The target is bacterial dihydroneopterin aldolase.

Target sequence: MPFNDDYIELNNIIAATYLGITPEEQSIKQDILINIKLYKDLKSSAVSDKIEDTINYSDVINYLYYELAKTKFNLIESLAEYLASSLADVFNPYAIELDISKTNPPLDYYPDSKITIHIYRKFKES

Starting nanobody, numbered sequentially rather than by an antibody scheme: QVQLQESGGGLVQAGGSLRLSCAASGSKISNLVVGWYRQAPGKQREFVAISLKYTVNQAGSVKGRFTISRDNAKNTVYLQMNSLEPEDTAVYYCNVNDRGENYWGQGTQVTVSA

In silico complex, binder last:
Amino acid sequence: MPFNDDYIELNNIIAATYLGITPEEQSIKQDILINIKLYKDLKSSAVSDKIEDTINYSDVINYLYYELAKTKFNLIESLAEYLASSLADVFNPYAIELDISKTNPPLDYYPDSKITIHIYRKFKES
Amino acid sequence: QVQLQESGGGLVQAGGSLRLSCAASGSKISNLVVGWYRQAPGKQREFVAISLKYTVNQAGSVKGRFTISRDNAKNTVYLQMNSLEPEDTAVYYCNVNDRGENYWGQGTQVTVSA
């Protein structure tokens, strides 16, 4: 039986985007940290050894920055949902895991804190 | 700094074809993410097609009918539109991102008559 848990993982992607509800958060791009797993069968591309048969990780990173430059969200989970849907549309994984962290949220009692959400989204069964 | 100029729009009957061009200057498109979007009157701008270095894809509503391609030597991106339907009527925009900044063209009108 082929193994369906294959994925490409990109970790520690540092990006900047408008995110949050406070005036400060909406006026200046904030640093976020993104981790991604794209679930896709890797056997086919391993056999063909052709770059067009796989998910190209530099394309994923460039596309991620492309989408972040076009978007503003109030909520980190809204950003995560959007990115997962957008990545799915372009790269056609059968599932995505996504972590997004705000590394300096404006919380008076938690300086240097990190707020992270994690989502998992499955797109197709076959 | 990047300038984009769309062309190739016009009036066409349903079932017809058009090829849109997006000429870029101020940066080489070979390393950029390039997309096509469209906006019908009273609607939000929607995704049509995207070209990355190795990956291309298009929105489900145009899949099989529209093809994005690029000519890096001419610094130009194309959208070949076949089997056009009245629902494809919109202003079509090309878009690039260069070093974190989005650039949009002024758009080209595509009108598909029944």

All structures and effects described here are computed predictions, which real binding may not follow.

## N57G

What does N57G do in the nanobody's CDR2, where N57 rests on target V90 and hydrogen-bonds to the backbone of target D89 and V90?

The mutant is expected to be a stronger binder and becomes the incumbent, the best design so far. G57 only grazes those residues, while nanobody L52 gains contact with target F91. Asparagine may fit too tightly here for its hydrogen bonds to pay off.

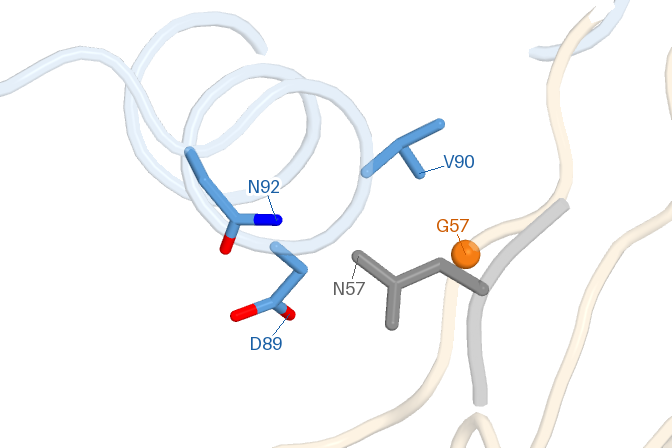
N57G near target D89, V90 and N92, with the old side chain gray, the new one orange and the target's residues blue. Only one of the repeated predictions is pictured each time, with dashes for its possible hydrogen bonds; only those that persist from model to model count as bonds in the text.

## I50Y

Nanobody I50, in CDR2, lies against target Y63, Y66 and V90. How does I50Y fare?

By the model, it is far less likely to bind than the incumbent. No reliable pose emerges, perhaps because tyrosine is too bulky for the space isoleucine fills.

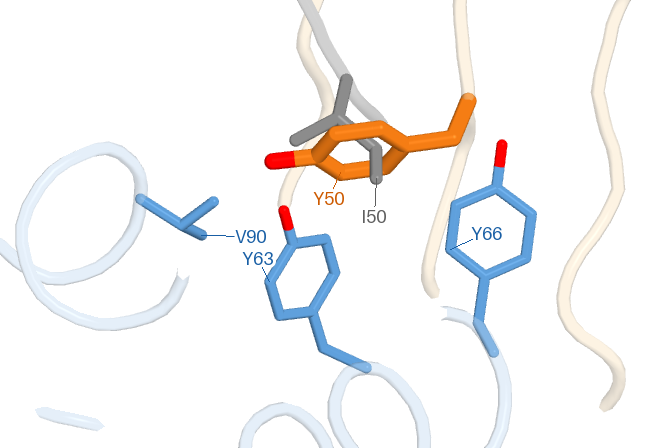
I50Y beside target Y63, Y66 and V90.

## L52Y

What about L52Y, which replaces the CDR2 leucine touching target D59, Y63 and F91?

A much weaker binder is expected, and the model cannot place it with confidence. The site may be shaped for leucine and unable to take a rigid ring.

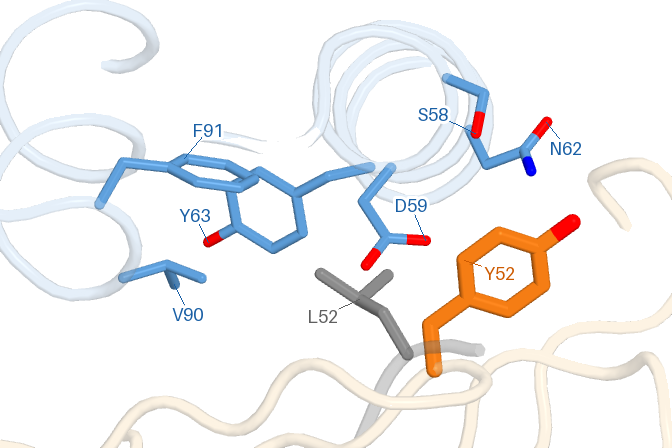
L52Y laid onto the incumbent's pose, near target D59, Y63 and F91.

## V33A

In CDR1, V33 touches target Y66. What follows from V33A?

The mutant is about as likely to bind, by the model, and the incumbent stays. Alanine still reaches target Y66, so valine's extra methyl groups seem to add little.

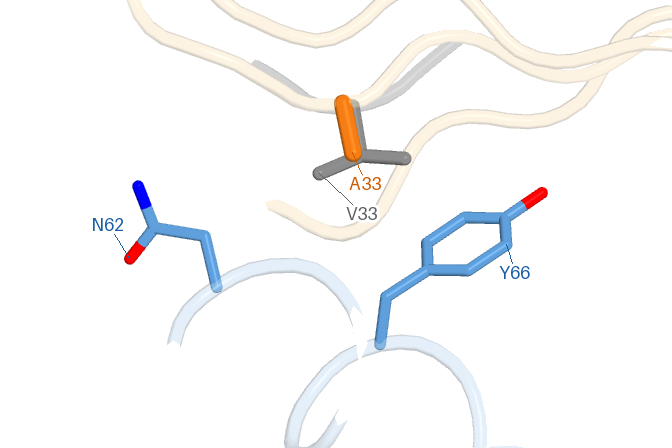
V33A with target N62 and Y66.

## Y54G

CDR2's Y54 leans on target N56 and D59, and its backbone hydrogen-bonds to D59. What happens with Y54G?

This is expected to be a far weaker binder. G54 keeps the backbone bond, but the packing disappears and neighboring nanobody K53 loses its own backbone bond to target D59. The ring probably both covers the target and steadies the loop.

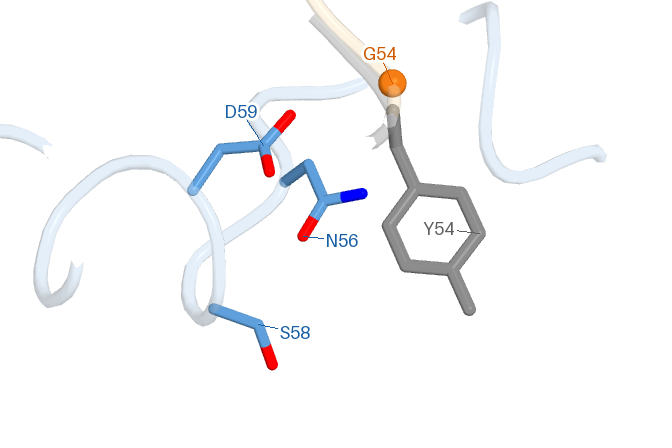
Y54G near target N56, S58 and D59.

## G57A and N102H

Nanobody G57 skims target D89 and V90, while N102 in CDR3 touches target K70 and hydrogen-bonds to the backbone of target A69. What do G57A and N102H do together?

The mutant is more likely to bind, by the model, and is the new incumbent. A57 settles against target V90. H102 contacts target Y66, A69 and K70 and hydrogen-bonds to the Y66 backbone. Nanobody Y37 loses its bond to target K70, and nanobody L52 its contact with target F91. Added packing may outweigh these losses, but neither change can be credited alone.

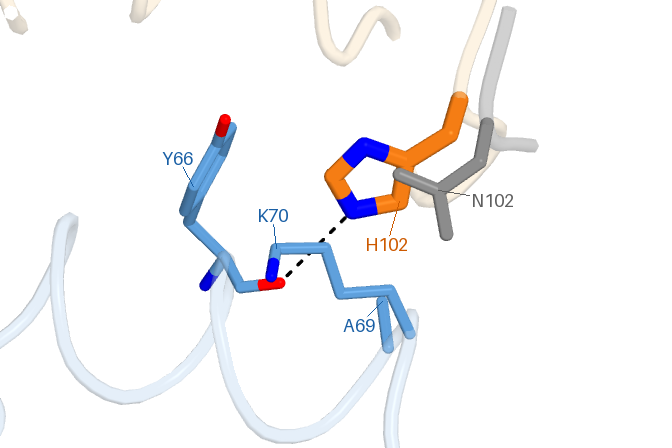
N102H against target Y66, A69 and K70.

## Y54S

Nanobody Y54 now touches target I51 as well as N56 and D59. What is the effect of Y54S?

The model makes it far less likely to bind than the incumbent and finds no dependable pose. Serine offers a hydroxyl but presumably cannot replace the ring's broad surface.

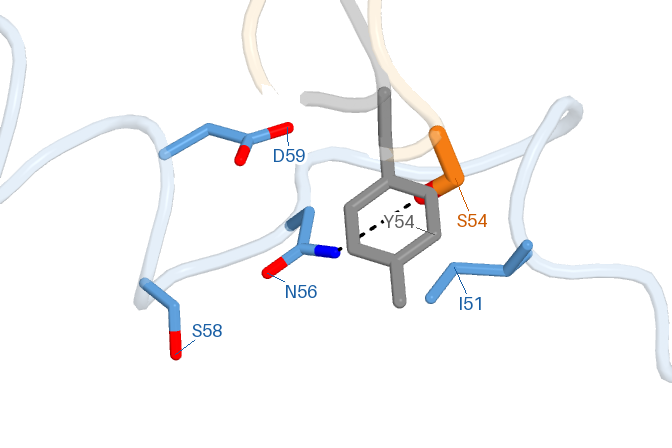
Y54S with target I51, N56 and D59.

## A57L

How does A57L affect the spot where the nanobody's alanine meets target V90?

The mutant is expected to be a much weaker binder, with no convincing placement on the target. Leucine suits valine chemically, so the likely problem is lack of room.

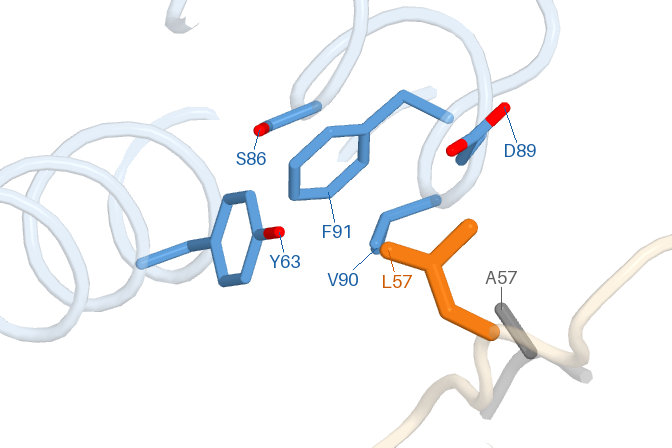
A57L laid onto the incumbent's pose, near target D89, V90 and F91.

## T55S and G100F

T55 in CDR2 packs against target D59 and F91 and hydrogen-bonds to D59 through backbone and side chain. G100 in CDR3 brushes target A69. What comes of T55S with G100F?

Binding is far less likely, by the model. S55 keeps both bonds but loses the packing, and F100 only skims target K29 and A69. Nanobody Y37, L52 and R99 gain contacts with target Y66, F91 and Y65 respectively, while nanobody I50 loses target V90. Threonine's missing methyl may matter, though either change could be responsible.

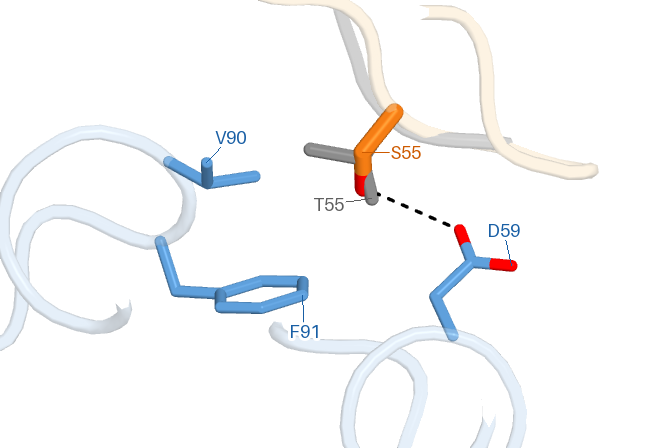
T55S beside target D59, V90 and F91.

## I50T

What if I50T puts a smaller, polar side chain where the nanobody meets target Y63, Y66 and V90?

A far weaker binder is expected. T50 retains target Y63 and V90 but loses Y66, and the pose shifts. Together with I50Y, this suggests a need for a nonpolar side chain of about isoleucine's size.

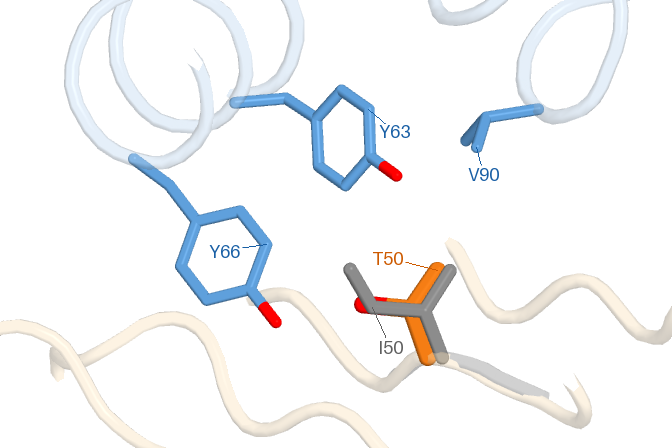
I50T among target Y63, Y66 and V90.

## Y54F

Y54F removes only the hydroxyl from the nanobody ring that touches target I51, N56 and D59. What difference does that make?

The mutant is expected to be about as strong a binder, and the incumbent is kept. F54 loses target I51 but holds N56 and D59, along with the backbone bond. The ring appears to be the important part.

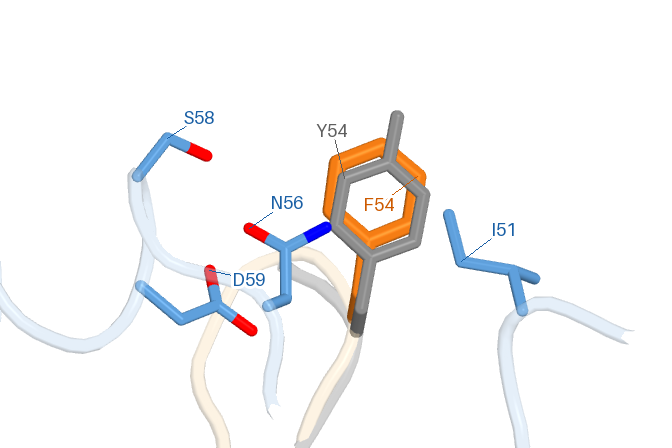
Y54F near target I51, N56 and D59.

## I50H and L52T

Nanobody I50 contacts target Y63, Y66 and V90, and nanobody L52 contacts target D59 and Y63. How does pairing I50H with L52T turn out?

It is much less likely to bind, by the model, which settles on no trustworthy pose. Both changes bring polar groups to a largely hydrophobic patch, a plausible cost that cannot be divided between them.

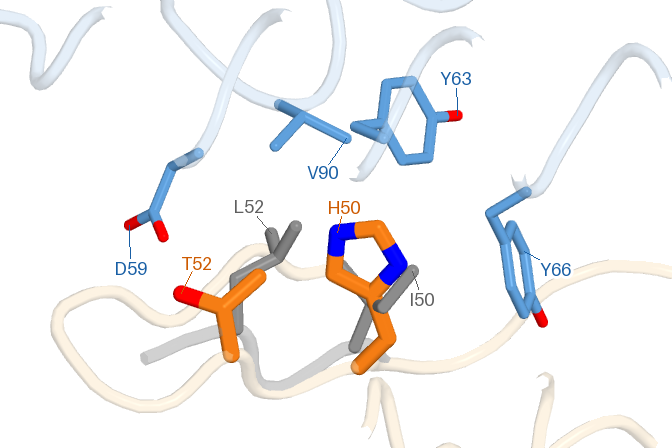
I50H and L52T laid onto the incumbent's pose, with target D59, Y63, Y66 and V90.

## Y54A

What does Y54A do in place of the nanobody tyrosine lying on target I51, N56 and D59?

The expectation is a far weaker binder, and its pose is uncertain. Alanine restrains a backbone more than glycine does, so the shared loss points to the missing ring rather than flexibility alone.

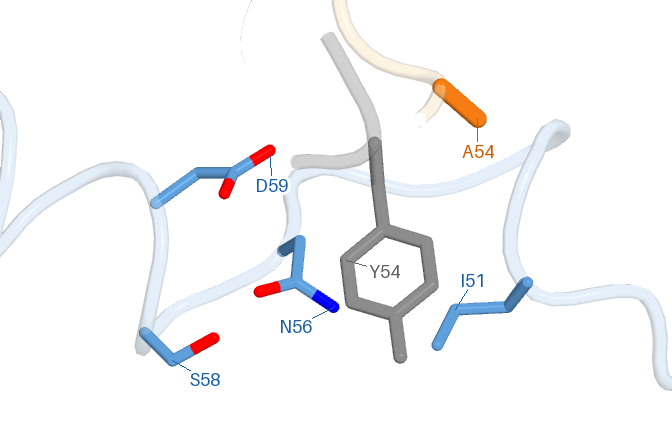
Y54A laid onto the incumbent's pose, near target I51, N56 and D59.

## L52Q

L52Q swaps the nanobody leucine beside target D59 and Y63 for a polar residue of similar size. What is the result?

By the model, this mutant is far less likely to bind, and no clear pose is found. Burying an amide against target Y63 probably costs more than burying leucine.

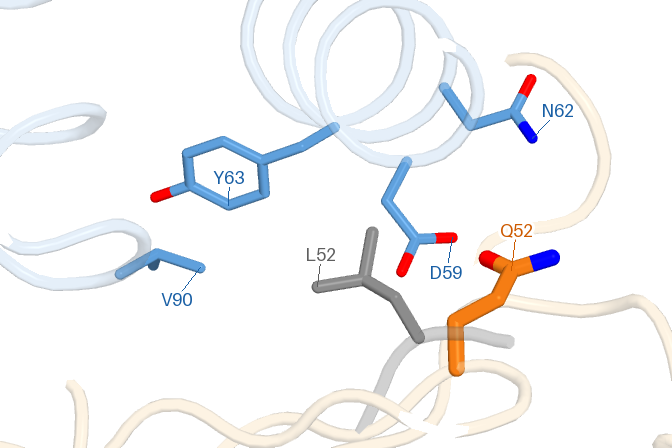
L52Q laid onto the incumbent's pose, beside target D59 and Y63.

## G100I

Nanobody G100 hardly reaches target A69. What does G100I do on its own?

It is expected to be a weaker binder than the incumbent. I100 merely brushes target K29 and A69, although nanobody Y37 regains its bond to target K70 and nanobody R99 meets target Y65. The contacts do not explain the drop; the loop may need glycine's backbone freedom.

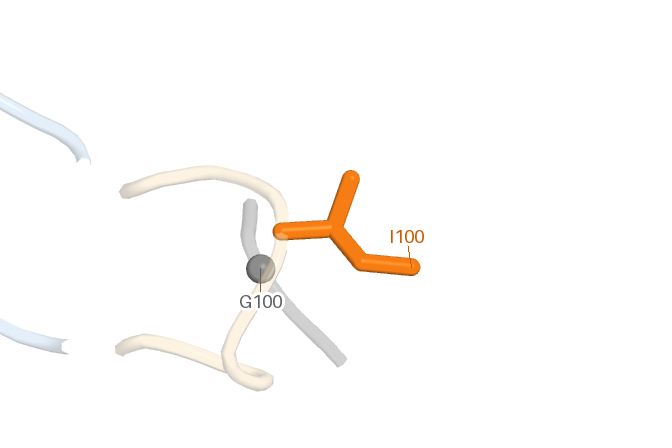
G100I, with no target residue close enough to be drawn.

## L52V and Y54S

What happens when L52V and Y54S shrink the nanobody leucine on target D59 and Y63 and the tyrosine on target I51, N56 and D59?

A much weaker binder is expected, with no credible pose. Y54S has a large predicted cost by itself, so this says little about valine.

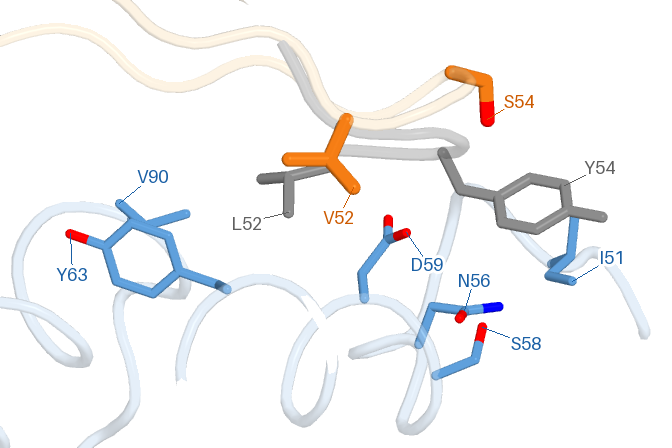
L52V and Y54S laid onto the incumbent's pose, near target I51, N56, D59 and Y63.

## L52S and G100E

With nanobody L52 against target D59 and Y63, and nanobody G100 just grazing target A69, what do L52S and G100E bring?

The model rates the mutant far less likely to bind and cannot position it reliably. Losing leucine's packing is a plausible cause, but replacing the glycine may also contribute.

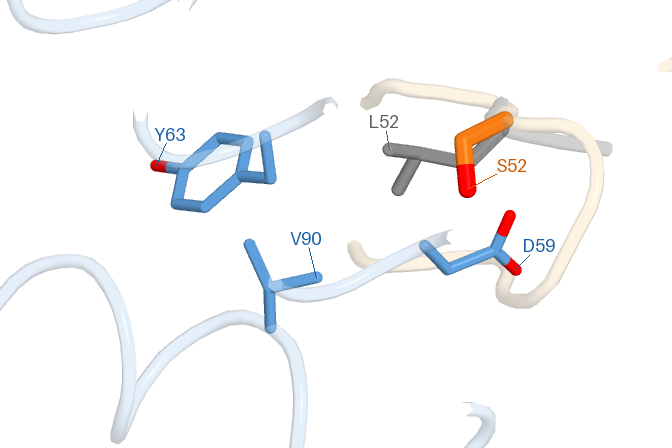
L52S laid onto the incumbent's pose, with target D59, Y63 and V90.

## A57S

A57S adds a hydroxyl to the nanobody alanine resting on target V90. How does it compare with the incumbent?

It is less likely to bind, by the model. S57 keeps that contact and gains a hydrogen bond to the backbone of target D89. As with the original asparagine, the bond may not repay squeezing a polar group into this spot.

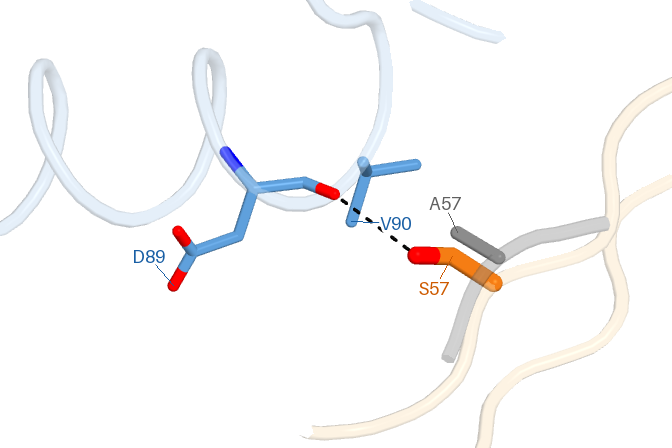
A57S next to target D89 and V90.

## N97F

In CDR3, N97 touches target Y66. What does N97F do?

The mutant is expected to be a stronger binder and takes over as incumbent. F97 spreads across target Y65, Y66 and A69. Its ring probably covers this aromatic, nonpolar stretch of helix better than a small amide can.

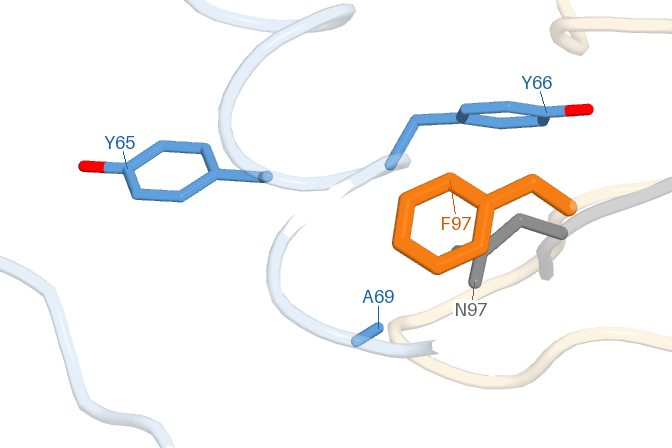
N97F against target Y65, Y66 and A69.

## The final design

This last incumbent is the best overall. It differs from the start by N57A, N97F and N102H, has a confidently predicted interface, and is expected to be a far stronger binder.

Final sequence: QVQLQESGGGLVQAGGSLRLSCAASGSKISNLVVGWYRQAPGKQREFVAISLKYTVAQAGSVKGRFTISRDNAKNTVYLQMNSLEPEDTAVYYCNVFDRGEHYWGQGTQVTVSA

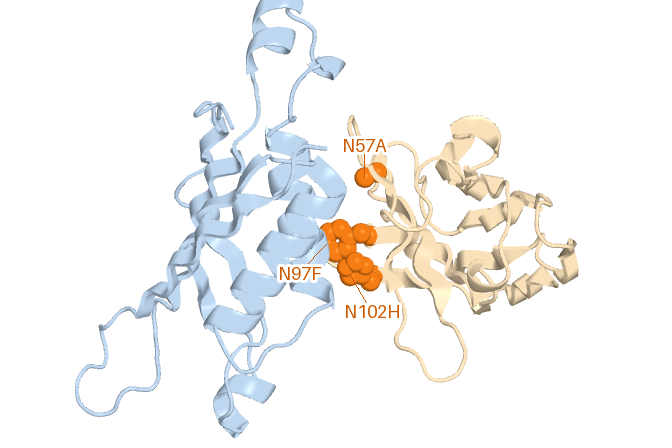
The whole final complex, with the target pale blue, the nanobody pale orange and the side chains that differ from the start as orange spheres.

What does this target want from a binder? The predictions favor a close-fitting CDR2, with nanobody I50 and L52 providing aliphatic packing around target Y63 and an aromatic ring at nanobody position 54 over target N56 and D59. The backbone of nanobody residues 53 to 55 and the T55 hydroxyl hydrogen-bond to target D59. Nanobody position 57 does best with a tiny side chain or none beside target V90.

Around target Y66, the predictions favor phenylalanine at nanobody position 97. Histidine at 102 is also kept, though its benefit is seen only together with A57. Nanobody Y37 and N95 hydrogen-bond to target Y66 but are untested, and position 33 accepts valine or alanine.

The predictions argue against rings or polar groups at nanobody positions 50 and 52, small residues at 54, bulk or polarity at 57, and a large side chain in place of G100. Here they reward well-fitted packing more than an extra hydrogen bond.